# Side-chain preferences of a minibinder against a Ralstonia DUF2059 protein

A lone tryptophan marked one end of the binding site on the DUF2059 domain-containing protein from Ralstonia, a largely helical surface rich in methionine and other nonpolar residues. The binder was a 64-residue design with two helices. All structures and outcomes were computed, by predicting each complex and assessing its interface, and none was measured.

Target sequence: MIRNLIAMAVGIALSTSVVAADRTEKIQKLMQAQGLSQMLEQQMAGSREYGRKQADRMVTQVLAGMAPSADFRKRFQSAVEALVADLQPSWGAGEMVAIWSRQFGTKFTDAELDQLIAFYTSPLGQKEVAATREALPAFNQLIQARYKPIQERAMAAFMQRIQQIKTECRCDK

Starting binder: NNGLFKTLISQMKIRVTITIAAIVLIANLELDSEDDLGEEEKAEKKEQVRQIGMRFLAEFMAVQ

Computed backbone of the complex, before any changes:
């Protein structure tokens, strides 16, 4: 009697876990078919490398202008490298996909997820995934080129306004 | 998928901006602590640091 009740309780708990794992597995299969993990890994690696390179460039220029002691220069460079590293997530693309899957999964029924999986595992679906992955780098580069002069002009105009304020307004500095 | 890409770009922009701000802040604090620099020289070096920070911010904000 008691052993049967314990086995039934364990069975119920396992059944609940299997249902949650089954839906999570469908969402993971869909994300894998869409190439989402690969795309996120590439973007995270690129962002990490960009941040490291820009920090190194900036520190080099700042320290050249300051001309500090050699000890300060070395320690400051090391501290900035540590800051850049500490700002990186300790989690990777897998955790990001898991978070996305939890939010995305609430939007679809199981039947709708099955339809999406069927499409994205089909030859046409895989063609769309590959085309997207291959087109994105060029698209991003072209869009960045379009935004660069806008941001440069906006910053230049801001700097001119600040200089005008300093010339016309500030008397007690 | 575009949403996720935009999220990653935004997170990179936050991290780079924090790094730029930290570099400028610490450089200014070190310049203020320099016993051998006069006030005019400190102000000149702080302006150089500020201009470098603004250039890196402007260049970085062009990243999409």

Each mutant was made from the current lead, initially the starting binder, and compared with it. Mutations were carried forward only where stated.

## The second helix and the tryptophan patch

K45A removed a binder lysine that hydrogen-bonded to the backbone of target G65. The predicted effect was negative. The mutant could not be placed reliably, but a long polar side chain may suit this exposed backbone better than a methyl group.

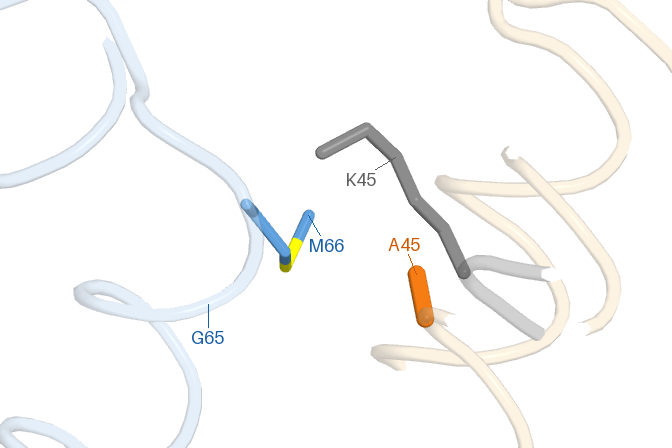
K45A beside target G65 and M66, with the old side chain gray, the new one orange and target residues blue. In every panel, a dashed line is a polar contact in that particular model; a bond that most other predictions lack is treated as absent in the text.

I52L altered a residue that rested against target Q61 and V62. The mutant was a poorer predicted binder, with an uncertain pose. Because leucine and isoleucine are equal in size, the position of the branch probably mattered.

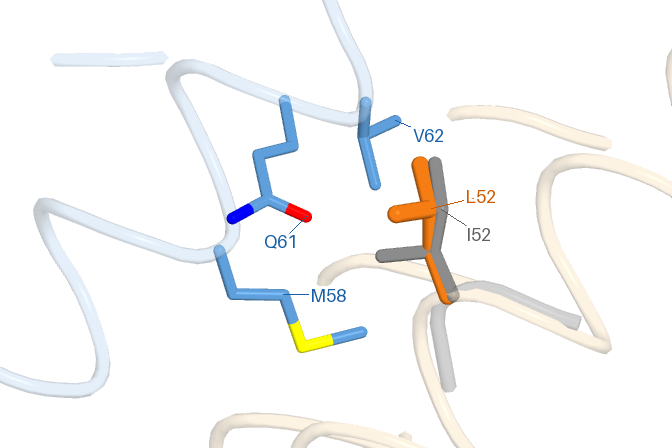
I52L laid onto the earlier pose, with target M58, Q61 and V62.

L4M+R50A changed a leucine touching target L36, L40 and W100 and an arginine touching target M159. It came out far behind in the prediction. No dependable complex emerged, and the cost could have come from either the more flexible methionine or the lost arginine.

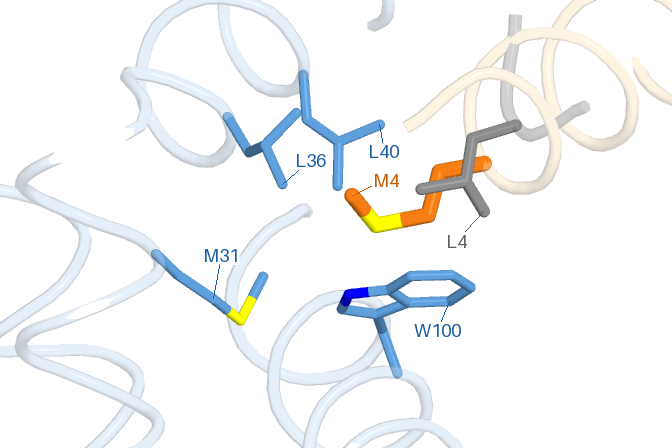
L4M with target M31, L36, L40 and W100.

## The central hydrophobic patch and its flanks

I9M replaced a residue that only grazed target Q43. Predicted binding was essentially unchanged. The methionine found no consistent partner, suggesting a peripheral position. Elsewhere, binder R15 and Q64 gained hydrogen bonds to target S47 and Q144, while binder M54 lost contact with target M159.

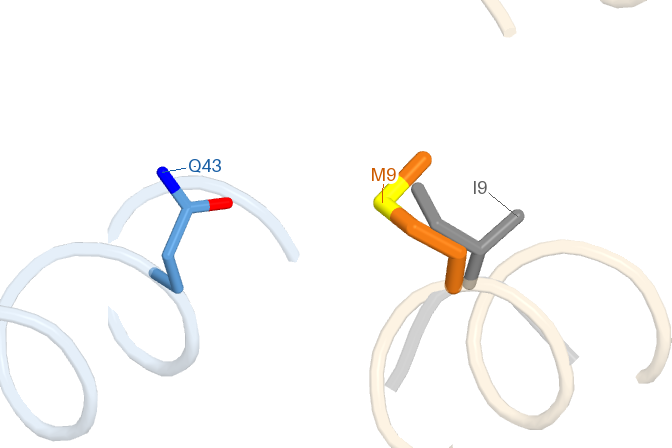
I9M beside target Q43.

M12F+I23E changed a methionine lying against target S47 and Y50 and an isoleucine nestled among target M58, V59, V62, F76 and V80. The predicted effect was strongly negative, and the binding mode was unresolved. Burying a charge among nonpolar residues was the likeliest cause, although the phenylalanine may have contributed.

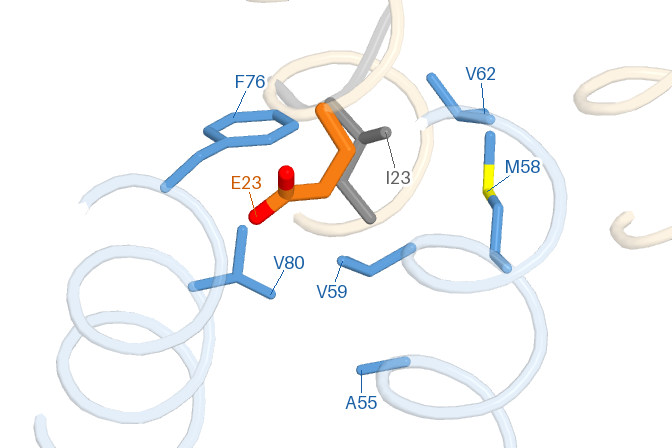
I23E laid onto the earlier pose, among target M58, V59, V62, F76 and V80.

V63M+Q64H altered the binder's tail, where the valine touched target Y50 and the glutamine target Q144. The mutant came out about level in the prediction. The positions traded partners, H64 meeting Y50 and M63 brushing Q144, which suggested an adaptable tail. Binder M54 again lost target M159.

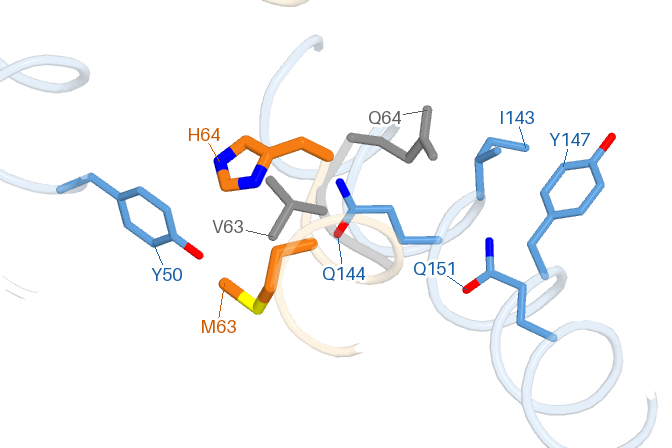
V63M+Q64H with target Y50, I143, Q144, Y147 and Q151.

I23A+A27N shortened the isoleucine in the central patch and replaced an alanine touching target M66. It was predicted to bind far worse and had no trustworthy pose. A cavity at binder position 23, a polar amide against the target methionine, or both could explain this.

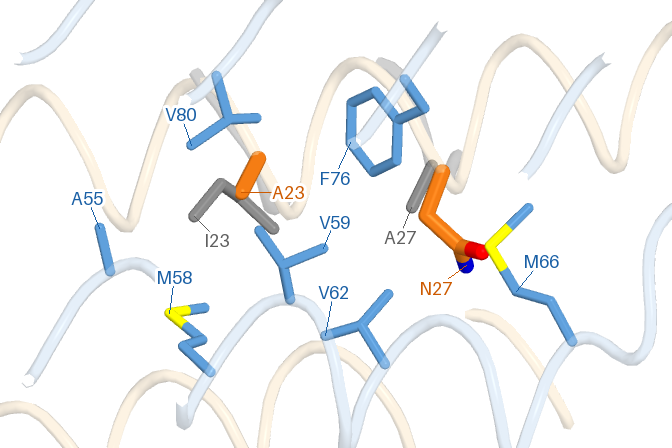
I23A+A27N laid onto the earlier pose, with target M58, V59, V62, M66, F76 and V80.

I18F+L31V changed residues that contacted target L87 and M66, respectively. The mutant came out behind in the prediction. Its placement was uncertain, so crowding by the ring could not be distinguished from the valine's shorter reach.

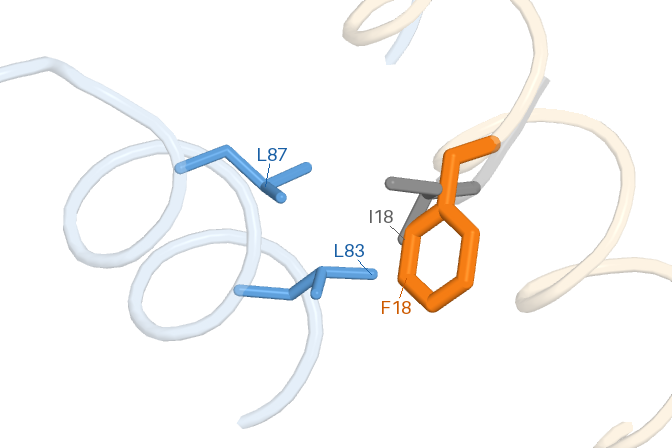
I18F beside target L83 and L87.

K45G+F56I removed the lysine bonded to target G65 and a ring lying along target R57, M58 and Q61. This was a much poorer predicted binder, without a well-defined complex. Glycine may have loosened the helix, and isoleucine may have covered the surface less well than a flat ring.

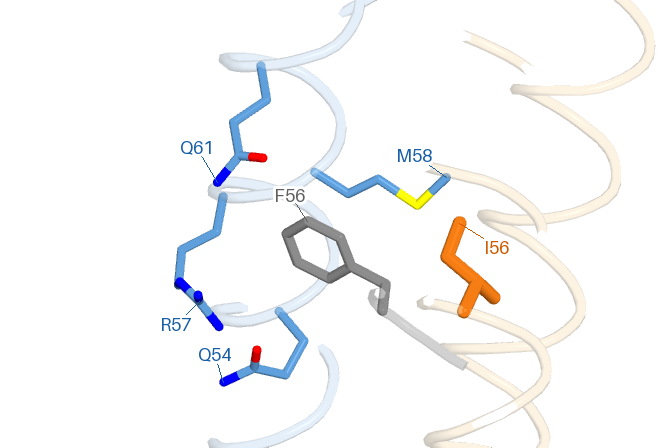
F56I laid onto the earlier pose, with target Q54, R57, M58 and Q61.

## The chain ends and the first helix

N1M+I26G replaced an asparagine that skimmed target L36 and an isoleucine that leaned on target F76. The predicted effect was positive, and the mutant became the current lead. Binder M1 lay against target M39 and T132, while G26 only brushed target F72 and F76. Added nonpolar contact or relief of crowding may have helped, but neither mutation was tested alone.

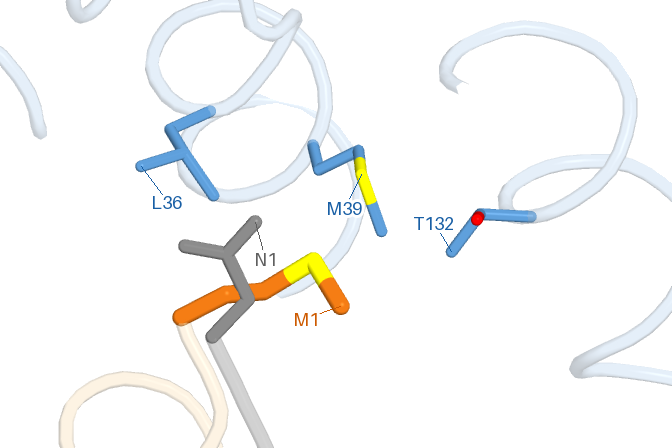
N1M with target L36, M39 and T132.

A27Y+A62E enlarged two alanines, the first touching target M66, the second touching target K148 and bonding through its backbone to target Q151. The mutant fell far behind in the prediction and could not be positioned with confidence. Together with I23A+A27N, this hinted at little room around binder position 27, though both results involved a second mutation.

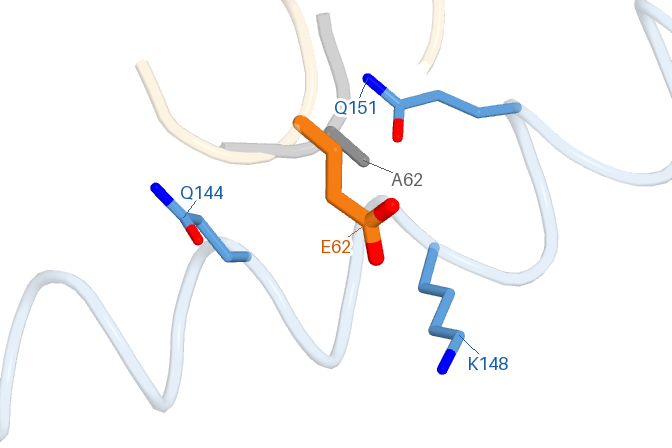
A62E with target Q144, K148 and Q151.

R15L replaced an arginine that hydrogen-bonded to target S47 and touched target L87. The predicted effect was neutral. Leucine kept the L87 contact without the hydrogen bond, which therefore seemed dispensable.

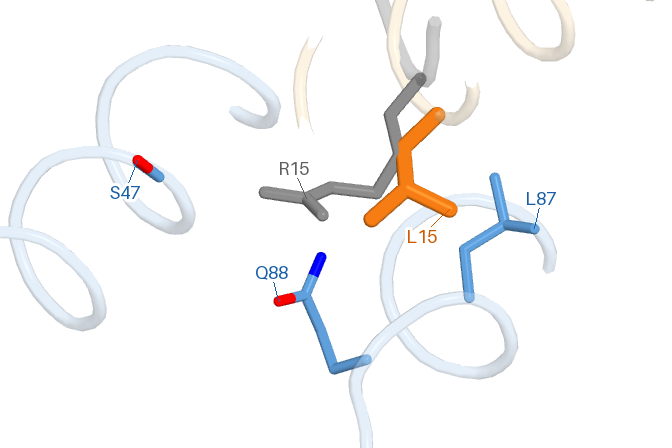
R15L with target S47, L87 and Q88.

F60L changed a ring that sat against target Y50. The mutant was predicted to bind far better and became the current lead. Binder L60 hardly reached Y50, but binder M12, V49 and Q64 gained contacts with target Y50, V62 and N140, respectively. Backbone hydrogen bonds from binder M61 and A62 to target Q151 disappeared. The local contact did not explain the gain; the smaller side chain may have let both helices settle more favorably.

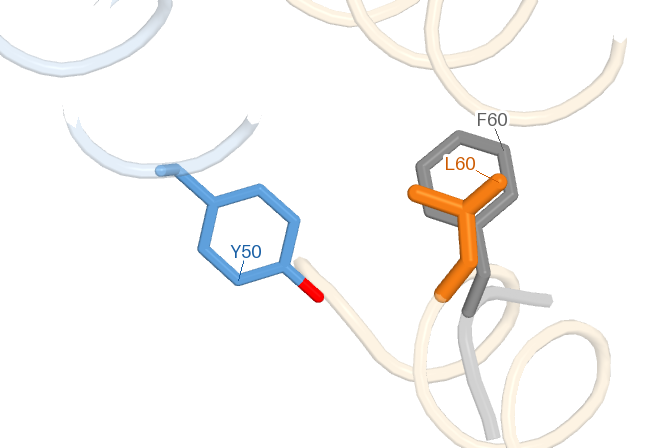
F60L beside target Y50.

M1Y+G26F put rings in place of a methionine, now touching target L36, and a glycine just within reach of target F72 and F76. It was predicted to bind worse. Binder Y1 met target L36, M39 and T132, and F26 met target F76, but binder A27 lost target M66. Bulk at position 26 may have displaced the helix, although the tyrosine could also have been responsible.

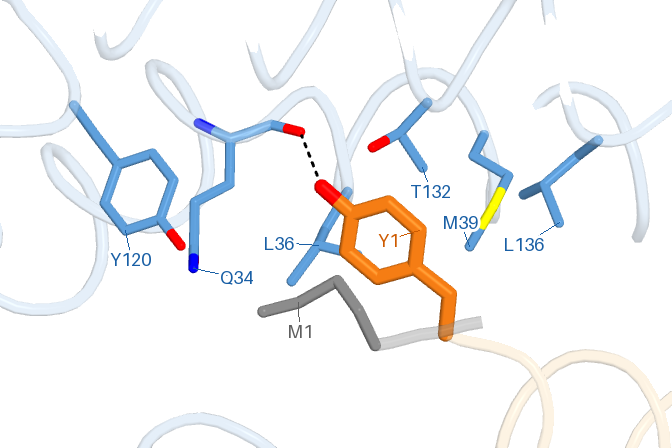
M1Y with target Q34, L36, M39 and T132.

## The polar rim and neighboring nonpolar contacts

R15E+I18V reversed a charge and trimmed an isoleucine, both next to target L87. Predicted binding stayed about the same. Both new residues retained that contact, suggesting that position 15 contributed through its carbon chain more than its charge.

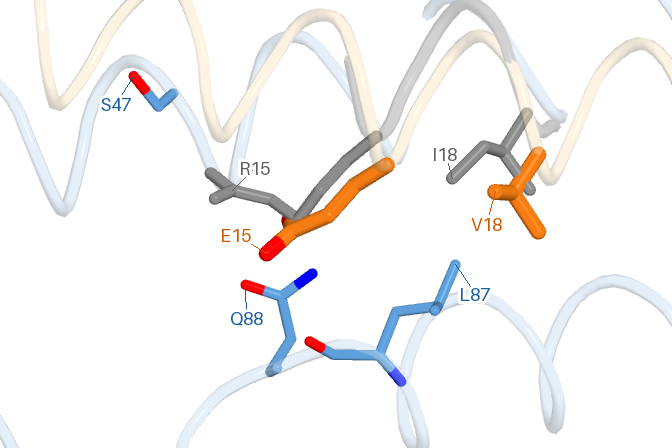
R15E+I18V with target S47, L87 and Q88.

Q48K+E59D changed a glutamine at the fringe of target G65 and a glutamate salt-bridged to target R57. The mutant was a comparable predicted binder. K48 had no lasting contact, and the shorter D59 lost the bridge and only grazed target Y50. Binder K45 moved its hydrogen bond to the backbone of target M66. The salt bridge apparently added little, as is common where water competes.

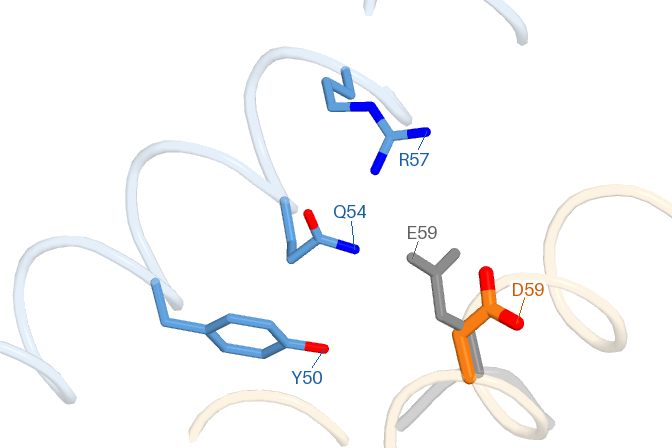
E59D with target Y50, Q54 and R57.

K45Q+F56Y altered the lysine bonded to target G65 and the ring covering target Q54, R57, M58 and Q61. The prediction showed no clear difference. Binder Q45 merely skimmed target G65 and M66, whereas Y56 kept the ring's contacts and hydrogen-bonded to target Q61 and the M58 backbone. Binder Q64 also reached target Q144. These gains may have offset the lost lysine bond, or glutamine may have been an adequate substitute.

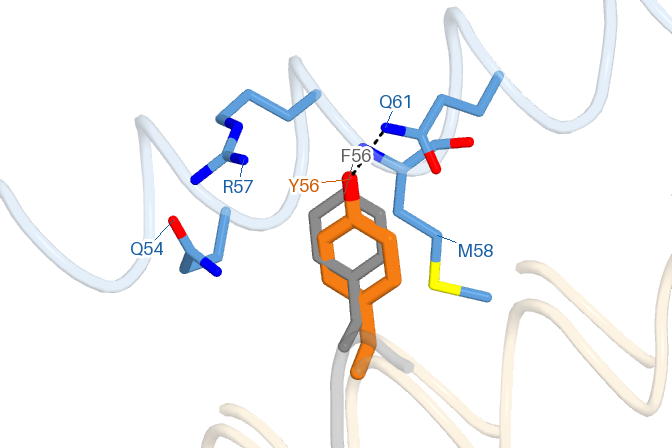
F56Y with target Q54, R57, M58 and Q61.

L4I+E34R changed the leucine against target L36, L40 and W100 and a loop glutamate with no regular target partner. The mutant came out ahead in the prediction and became the current lead. Binder I4 kept the same neighbors, R34 hydrogen-bonded to the backbone of target M66, and binder R15 reached target P89. The new bond was a plausible cause, but a better fit by isoleucine could not be excluded.

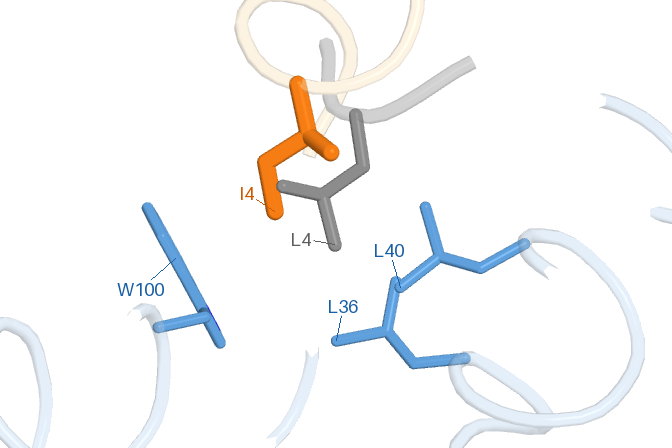
L4I with target L36, L40 and W100.

## The whole interface

The best design overall carried N1M+L4I+I26G+E34R+F60L. It was a far better predicted binder than the start, with a confidently modelled interface.

Final binder: MNGIFKTLISQMKIRVTITIAAIVLGANLELDSRDDLGEEEKAEKKEQVRQIGMRFLAELMAVQ

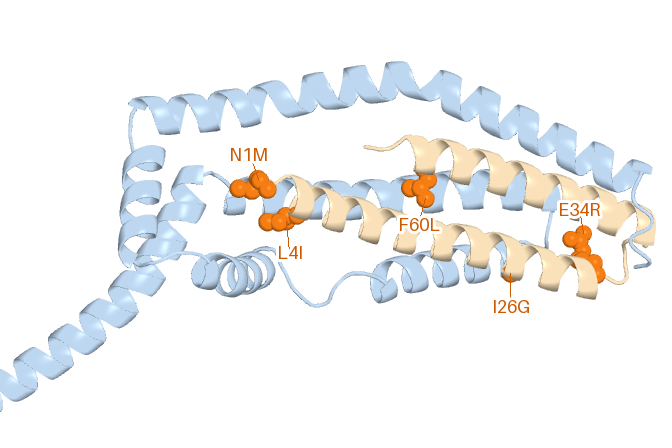
The final complex, with the target pale blue, the binder pale orange and side chains that differ from the start as orange spheres.

The predictions favored a largely nonpolar face on the first helix. Binder I23 filled the patch formed by target M58, V59, V62, F76 and V80, a branched aliphatic residue at position 4 met target W100, and a small A27 sat against target M66. On the second helix, they favored isoleucine over leucine at 52 and an aromatic ring at 56. Long hydrogen-bond donors at binder positions 34 and 45 suited the target backbone at G65 and M66.

More bulk was not reliably helpful: the clearest predicted gain came from leucine replacing phenylalanine at 60, and the best designs had glycine at 26 together with methionine at 1. Binder positions 9, 15, 48, 59, 63 and 64 tolerated the substitutions tried. The predictions argued against cutting 45 down to alanine and, on evidence from paired mutations only, against a charge or cavity at 23, larger residues at 27, rings at 18 or 26, and loss of the ring at 56.